# A Minibinder Against a Lipoyl-Binding Domain

A phenylalanine on a strand, surrounded by acidic side chains, is the landmark of this binding site. Its aromatic ring offers a nonpolar surface amid charges, and a neighboring loop presents an isoleucine. The target is a lipoyl-binding domain-containing protein from Eubacteriales, possibly a single domain of it, and the binder is a helical miniprotein of 92 residues.

Target sequence: MEFNYDKFAFRVKEYYLYHQDECWVKQEENGLVTVGITDYMQKTGGDVAFVELLEAGAAVKQGGEMGSMETIKTTMTLVAPVSGVIKEVNGALEDEPQQINQDPYGSGWIYKIEPADLAGAKQALMDAKTYFPLMEEKIKNEMTK

Starting binder: SRRLTLEELKRILRVVAERGSEEVILRLIRAAAEHYLRVRGARSEEERKREEKKFRRRLNGIKVLARKAGVPEEDLRNLERIVKGLAEEMAQ

Folding the sequences together gives this model.
Amino acid sequence: MEFNYDKFAFRVKEYYLYHQDECWVKQEENGLVTVGITDYMQKTGGDVAFVELLEAGAAVKQGGEMGSMETIKTTMTLVAPVSGVIKEVNGALEDEPQQINQDPYGSGWIYKIEPADLAGAKQALMDAKTYFPLMEEKIKNEMTK
Amino acid sequence: SRRLTLEELKRILRVVAERGSEEVILRLIRAAAEHYLRVRGARSEEERKREEKKFRRRLNGIKVLARKAGVPEEDLRNLERIVKGLAEEMAQ
Repeated sequence: MEFNYDKFAFRVKEYYLYHQDECWVKQEENGLVTVGITDYMQKTGGDVAFVELLEAGAAVKQGGEMGSMETIKTTMTLVAPVSGVIKEVNGALEDEPQQINQDPYGSGWIYKIEPADLAGAKQALMDAKTYFPLMEEKIKNEMTK
Repeated sequence: SRRLTLEELKRILRVVAERGSEEVILRLIRAAAEHYLRVRGARSEEERKREEKKFRRRLNGIKVLARKAGVPEEDLRNLERIVKGLAEEMAQ
């Protein structure tokens, strides 16, 4: 799914879930979820200089902080889209944080999390069809000031 | 030397200023220098390793942004020495 505004194309991955603070969730067949930031967040945040991430084994709560991202514009808080335990951290982001900009839904993934209650977490998550018009509204509001 | 280090820094800053990145690059350089001083003053091996990692992360972030702005790789290879030199001057 794609929304074009001015010179930018904003993409939404259809089979992912979305948290209101601009993190996506990909449900894996092994019971883990993969999480990262949306194309909207990386485009509005700008080029990523580095990330400050938690380690594998750390617990996170849905809506709580799970790290930070330093960009050319600002420091951004990374918000956990599900509660659970971090099982894997994307080690490539230490040396190549630009993967977040180049491929936010793929190689720019941040964590793999074992969710505490995925079914419950989904109550606060949106599918792509619900998220897309909300993203469009944000983009239009930002461009009109 | 201090003069050579300043000339190398100015060369990098001129390139990043053309792309509007000078302010953020200077902020990151200052932060990296501060973490380097904390490495030098660390009171435990655990503190030293933690601060070294923070220094390396910010140094790499400066390189990522400077490279995107068009700074040649030759100048980026000097960046660690430049930041360490600045940190030592800050400690004076």

All structures here are models, and all effects on binding are estimates untested by experiment.

Initially, the binder's second helix rests Val24 on target Ile72 and Leu28 on target Phe50 and Glu70, while binder Arg27 pairs with that glutamate. From the third helix, Arg57 and Arg58 lie against target Phe50 and pair with nearby glutamates, and Leu65 and Lys68 meet target Asp47. Each trial alters the best design so far, called the reference, and is compared with it.

## Trial 1: L65Y

In the predictions, the L65Y mutant looks like a large step backward. Binder Leu65, on the third helix, sits against target Asp47, Ala49 and Ile72. With tyrosine there, no reliable bound arrangement emerges. The long, rigid ring probably does not fit a space suited to an aliphatic side chain.

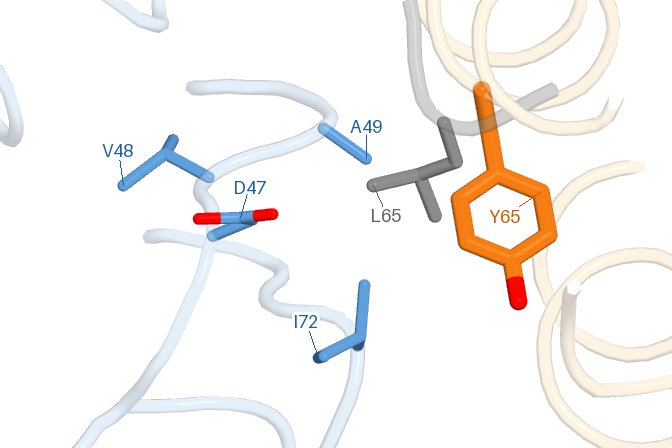
L65Y beside target Asp47, Ala49 and Ile72, with the old side chain gray, the new one orange and target residues blue. In every panel, a dashed line is a polar contact in that particular model; the text follows the consensus of the predictions, so the two can differ.

## Trial 2: L65I

The L65I variant's predicted affinity for the target increases, and it becomes the reference. Binder Ile65 touches the same residues as leucine, but the surroundings adjust. Binder Val16 replaces Val24 against target Ile72, binder Ser21 forms a backbone-to-backbone hydrogen bond with that isoleucine, and binder Arg19 pairs with target Asp47. Binder Arg57 and Arg58 give up their salt bridges to target Glu52. Branching nearer the backbone may let the helices settle more favorably.

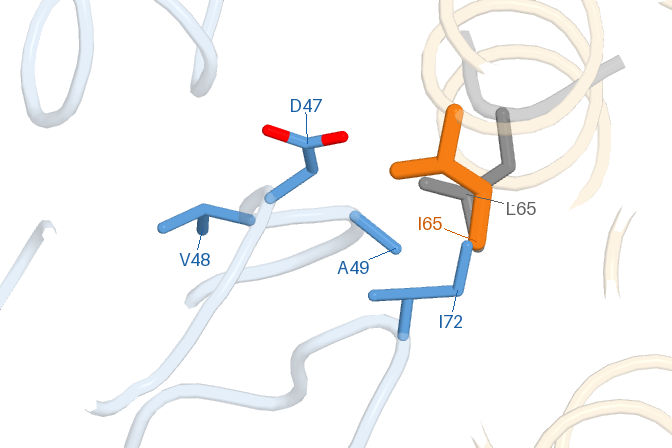
L65I with target Asp47, Val48, Ala49 and Ile72.

## Trial 3: R19E + L28K + I65L + K68R

Relative to the reference, R19E + L28K + I65L + K68R makes the modeled interaction much weaker. The variant has no dependable placement on the target. Binder Arg19 and Lys68 both pair with target Asp47 in the reference, so glutamate at 19 could turn attraction into repulsion. The set also puts a charge where binder Leu28 lies against target Glu70, and it undoes L65I. No single change can be blamed.

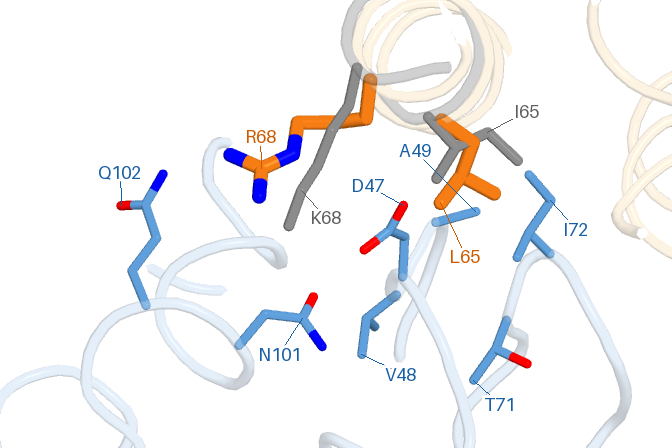
I65L and K68R laid onto the earlier pose, near target Asp47, Ala49 and Ile72.

## Trial 4: R57Q

The R57Q mutant is predicted to be a step backward. Binder Arg57 lies along target Phe50 and Glu94 and hydrogen-bonds to the backbone of target Val51, whereas the shorter glutamine only grazes the area. Binder Leu28 gains target Phe50 and binder Arg58 regains target Glu52, but the contacts of binder Val16, Arg19 and Ser21 disappear. In this setting, glutamine seems to reach too little of the surface.

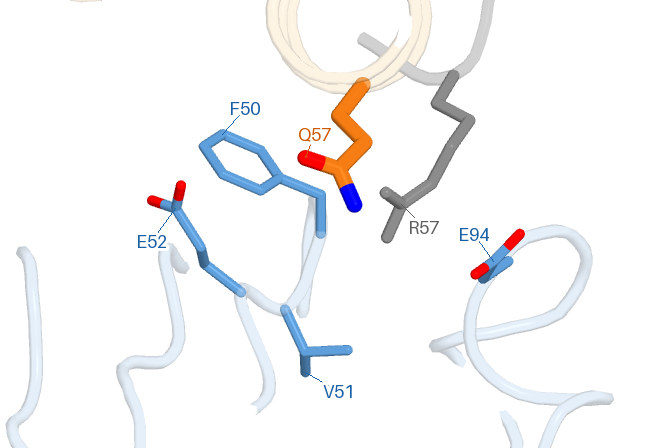
R57Q near target Phe50, Val51, Glu52 and Glu94.

## Trial 5: L26I

With L26I, computed affinity falls sharply. Neither side chain at this second-helix position makes lasting contact with the target, and binder Val24 even regains target Ile72. The contacts do not explain the loss. Isoleucine may disturb the binder's own helical packing.

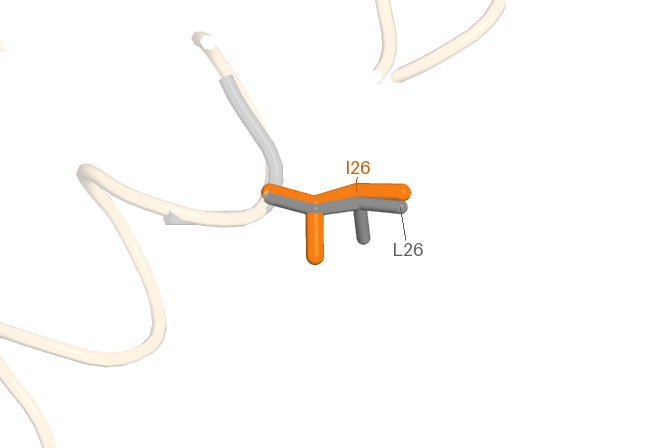
L26I, with no target residue close enough to draw.

## Trial 6: S21V

Compared with the reference, S21V weakens the predicted interaction. The backbone hydrogen bond from binder Ser21 to target Ile72 is lost, and the binder shifts. Binder Val16, Arg19 and Val24 leave target Ile72, Asp47 and Lys73, respectively, although binder Arg58 pairs with target Glu52. Valine retains the same backbone groups, so its branched side chain may be altering the geometry at the start of the second helix.

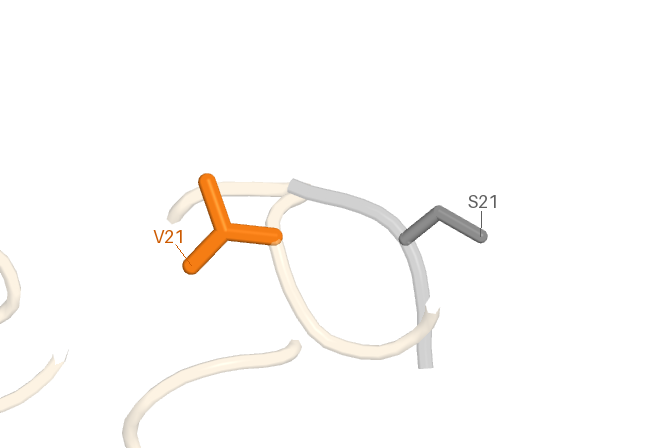
S21V, with the old binder laid onto the new pose and no target residue near enough to draw.

## Trial 7: V64T

The V64T mutant looks like a wash in the models and is not kept. Binder Val64, on the third helix, rests on target Gln98, which the similarly shaped but more polar threonine only brushes. This contact appears to contribute little.

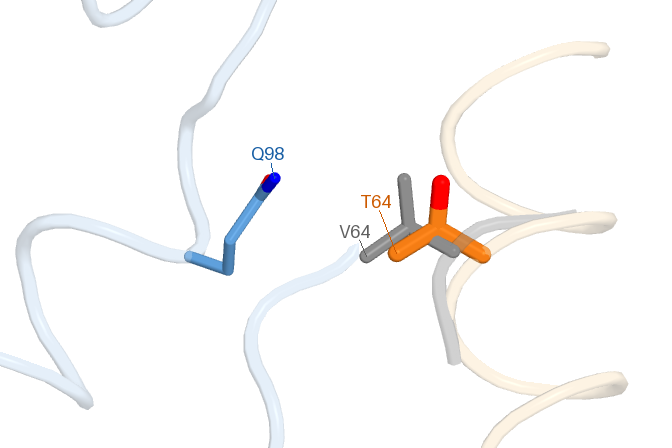
V64T beside target Gln98.

## Trial 8: R19Y

The R19Y variant's expected affinity decreases. On the first helix, binder Arg19 forms a salt bridge with target Asp47, while the neutral tyrosine lies on target Ile72 instead. Binder Val16, Ser21 and Ile25 all lose their contacts with that isoleucine. The ring apparently displaces existing partners and gives too little in return.

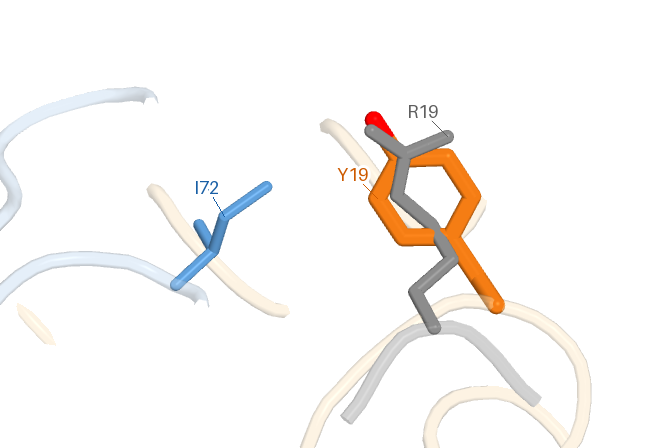
R19Y near target Ile72, with the old binder laid onto the new pose.

## Trial 9: S21T

Relative to the reference, S21T makes the computed interaction weaker. As with valine, the backbone bond to target Ile72 breaks, the binder moves, and its Val16, Arg19 and Val24 contacts are lost. Added contacts with target Phe50 and Glu52 do not compensate. Because threonine keeps serine's hydroxyl, the likelier culprit is the β-branching it shares with valine.

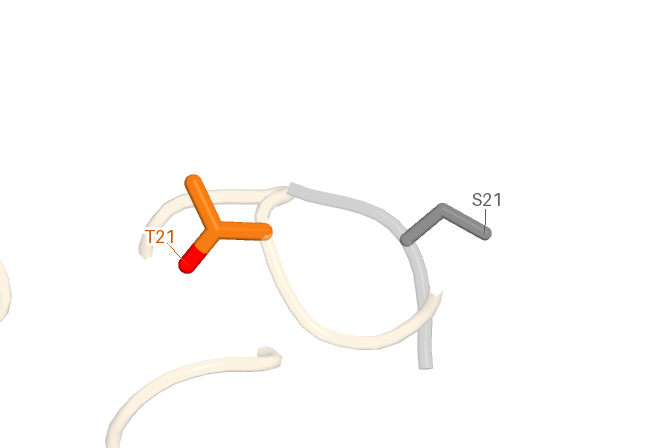
S21T, with the old binder laid onto the new pose and no target residue in range.

## Trial 10: I25L + R27W + R57K + R58F

The I25L + R27W + R57K + R58F mutant is modeled as a major setback. No convincing complex forms. In the reference, binder Ile25 touches target Ile72, binder Arg27 hydrogen-bonds to target Thr75, and binder Arg57 and Arg58 lie on target Phe50, the latter also pairing with target Glu70. Exchanging arginines for bulky aromatics plausibly suits this acidic face poorly, but the changes cannot be separated.

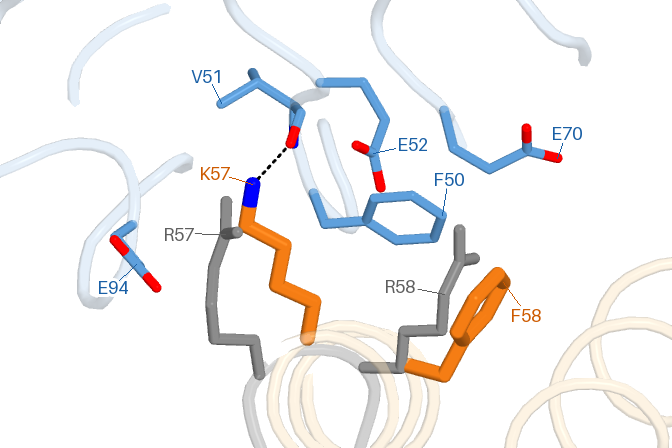
R57K and R58F near target Phe50, Glu52, Glu70 and Glu94.

## Trial 11: V24G

The V24G variant's predicted affinity rises, making it the new reference. Binder Val24 leans on target Lys73, whereas glycine only skims target Ile72. Binder Arg27 now hydrogen-bonds to the backbone of target Thr71 and lies on target Thr74, and binder Ser21 rests against target Ile72. Removing a side chain may let the second helix fit the loop more closely. The Val16 and Arg19 contacts and the Ser21 backbone bond of the binder vanish here too, so they are evidently not indispensable.

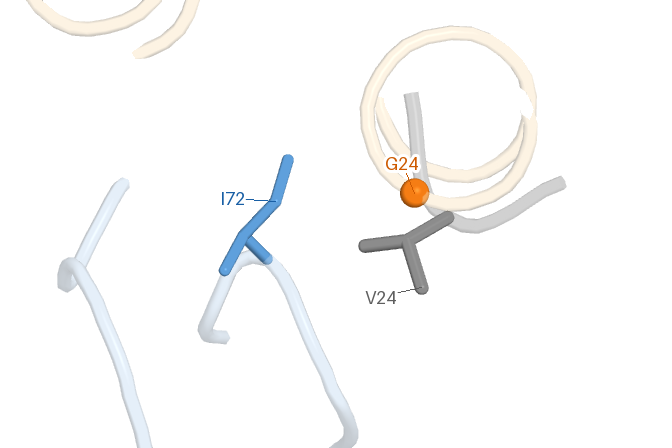
V24G beside target Ile72, with the old binder laid onto the new pose.

## Trial 12: S21M + R27T + R57E + K68R

Against the reference, S21M + R27T + R57E + K68R greatly weakens the modeled interaction. Binder Thr27 loses arginine's hydrogen bonds to the backbone of target Thr71 and Ile72, and binder Met21 hardly reaches that loop. Binder Glu57 replaces a salt bridge to target Glu94 with a negative charge close to target Glu52 and Glu94. Binder Arg68 preserves the pairing with target Asp47. Repulsion and lost hydrogen bonds are plausible causes, though neither is isolated.

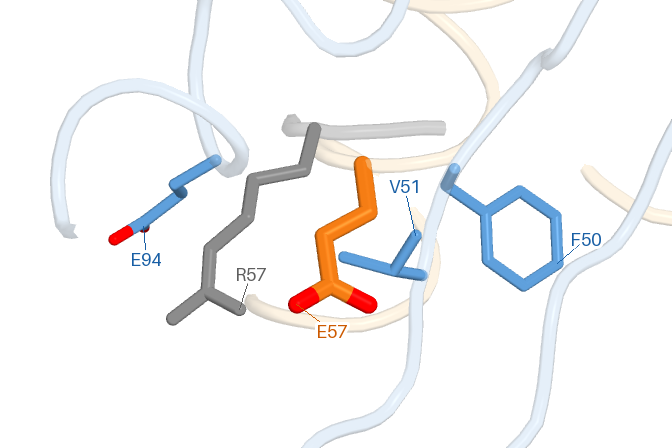
R57E near target Phe50, Val51 and Glu94.

## Trial 13: R27S + R57Q + V64T + R77A

The R27S + R57Q + V64T + R77A mutant looks like a step backward in the calculations. Binder Ser27 makes none of arginine's loop contacts, and binder Ser21 and Ile25 leave target Ile72. Binder Gln57 keeps target Phe50 but loses the salt bridge to target Glu94. Binder Thr64 rests on target Gln98, while position 77, on the fourth helix, stays clear of the target. A looser hold on the loop may contribute to the decline.

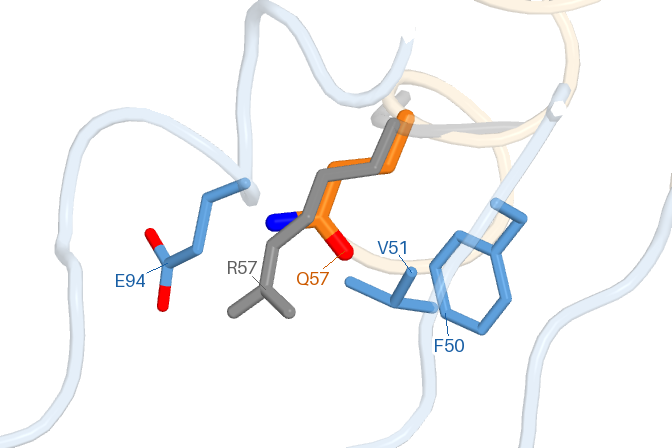
R57Q with target Phe50, Val51 and Glu94.

## Trial 14: E52Y

With E52Y, predicted affinity is roughly maintained, and the reference stands. This is the binder's own Glu52, on the third helix. Neither it nor tyrosine steadily touches the target, which is consistent with the lack of effect.

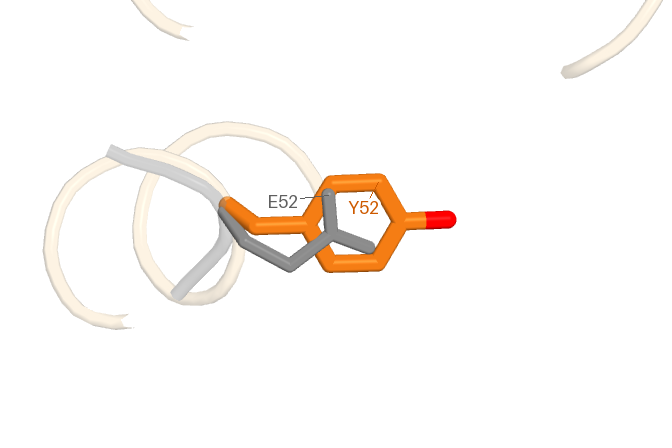
Binder E52Y, with no target residue close enough to show.

## Trial 15: I25V + R27M + L28P + K54R

Relative to the reference, I25V + R27M + L28P + K54R makes the expected interaction far weaker. Binder Met27 still lies on target Thr74 but cannot donate arginine's hydrogen bonds. Binder Pro28 keeps target Ala49, loses target Ile72, and may distort the second helix. Binder Arg54 retains the salt bridge to target Glu52 but leaves target Phe50. Binder Val25 adds a backbone bond to target Ile72, without rescuing the combination.

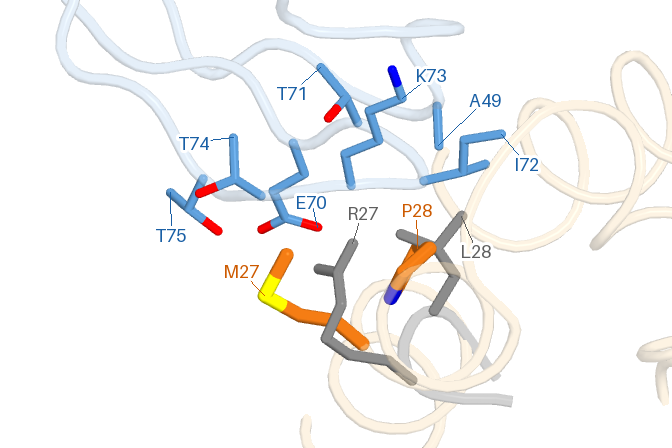
R27M and L28P beside target Ala49 and the stretch from Glu70 to Thr75.

## Trial 16: R57Y

The R57Y mutant is computed to be a large step backward. Like arginine, binder Tyr57 lies on target Phe50 and Glu94, and it adds hydrogen bonds to the backbone of target Val51 and Leu93. However, the salt bridge to target Glu94 goes, as do those from binder Lys54 to target Glu52 and binder Arg58 to target Glu70. Binder Ile25 also leaves target Ile72. Despite some gains elsewhere, accommodating the ring may cost its neighbors too much.

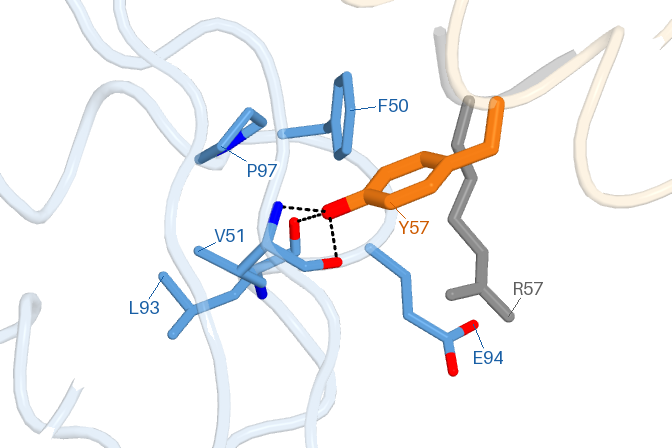
R57Y among target Phe50, Val51, Leu93 and Glu94.

## Trial 17: S21K + R57Q + A69Y + N78E

The S21K + R57Q + A69Y + N78E variant's predicted affinity increases, and it becomes the reference. Where alanine makes no steady contact, binder Tyr69 lies against target Asp47 and hydrogen-bonds to it. Binder Lys21 keeps the contact with target Ile72, and binder Gln57 touches target Phe50 and Glu94 without a salt bridge. Position 78 remains off the interface. Binder Arg27 and Leu28 both gain target Glu70. Tyr69 is an attractive explanation, but it is never tried alone, and the unfavorable result for R57Q by itself suggests that context matters.

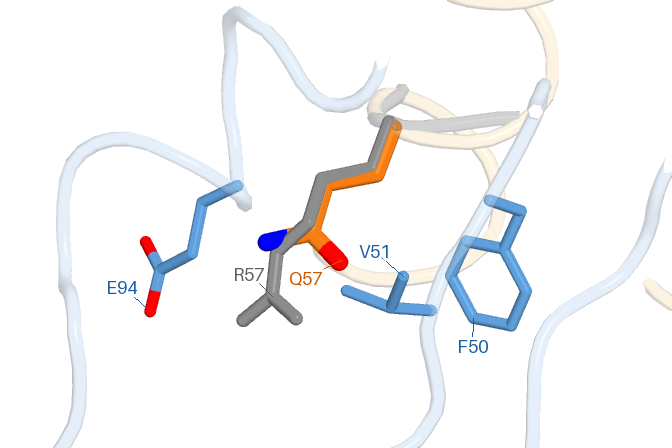
R57Q alongside target Phe50, Val51 and Glu94.

## The resulting design

The best design comes from trial 17 and carries S21K + V24G + R57Q + L65I + A69Y + N78E. It is predicted to bind far better than the start, with a confidently modeled interface.

Final binder: SRRLTLEELKRILRVVAERGKEEGILRLIRAAAEHYLRVRGARSEEERKREEKKFRQRLNGIKVIARKYGVPEEDLRELERIVKGLAEEMAQ

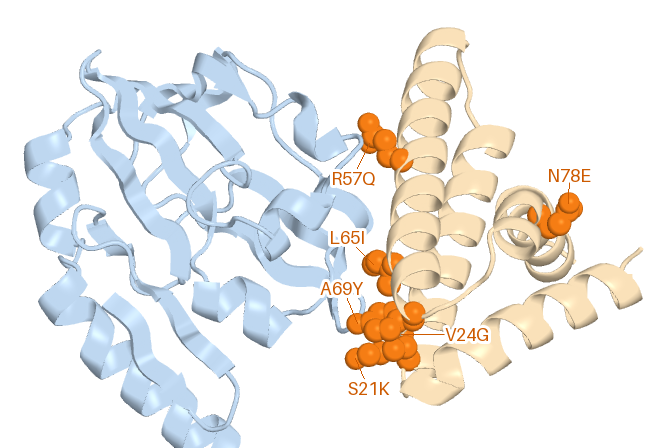
The final complex, with the target pale blue, the binder pale orange and side chains that differ from the start as orange spheres.

## What the target asks of a binder

Around the target's Ile72 loop, the predictions favor close packing from binder Lys21, Ile25 and Leu28, with glycine preferred to valine at 24. Binder Arg27 supplies a long, charged donor that reaches both the loop backbone and target Glu70. Every variant replacing it fares worse, though always alongside other changes.

Around target Phe50, the models favor long, flexible polar side chains at binder positions 54, 57 and 58, with binder Lys53 and Lys54 pairing with target Glu94 and Glu52. Further along the third helix, binder Asn60 hydrogen-bonds to the backbone of target Asp95, and position 64 accepts valine or threonine. Near target Asp47 and Ala49, the favored arrangement is a compact isoleucine at binder position 65, a positive charge at 68 and, tentatively, tyrosine at 69.

The predictions disfavor tyrosine at binder positions 19, 57 and 65, β-branching at 21, and isoleucine at 26, even though that position lies off the interface. On the weaker evidence of combined changes, they also argue against proline within the second helix and acidic side chains facing the target's carboxylates.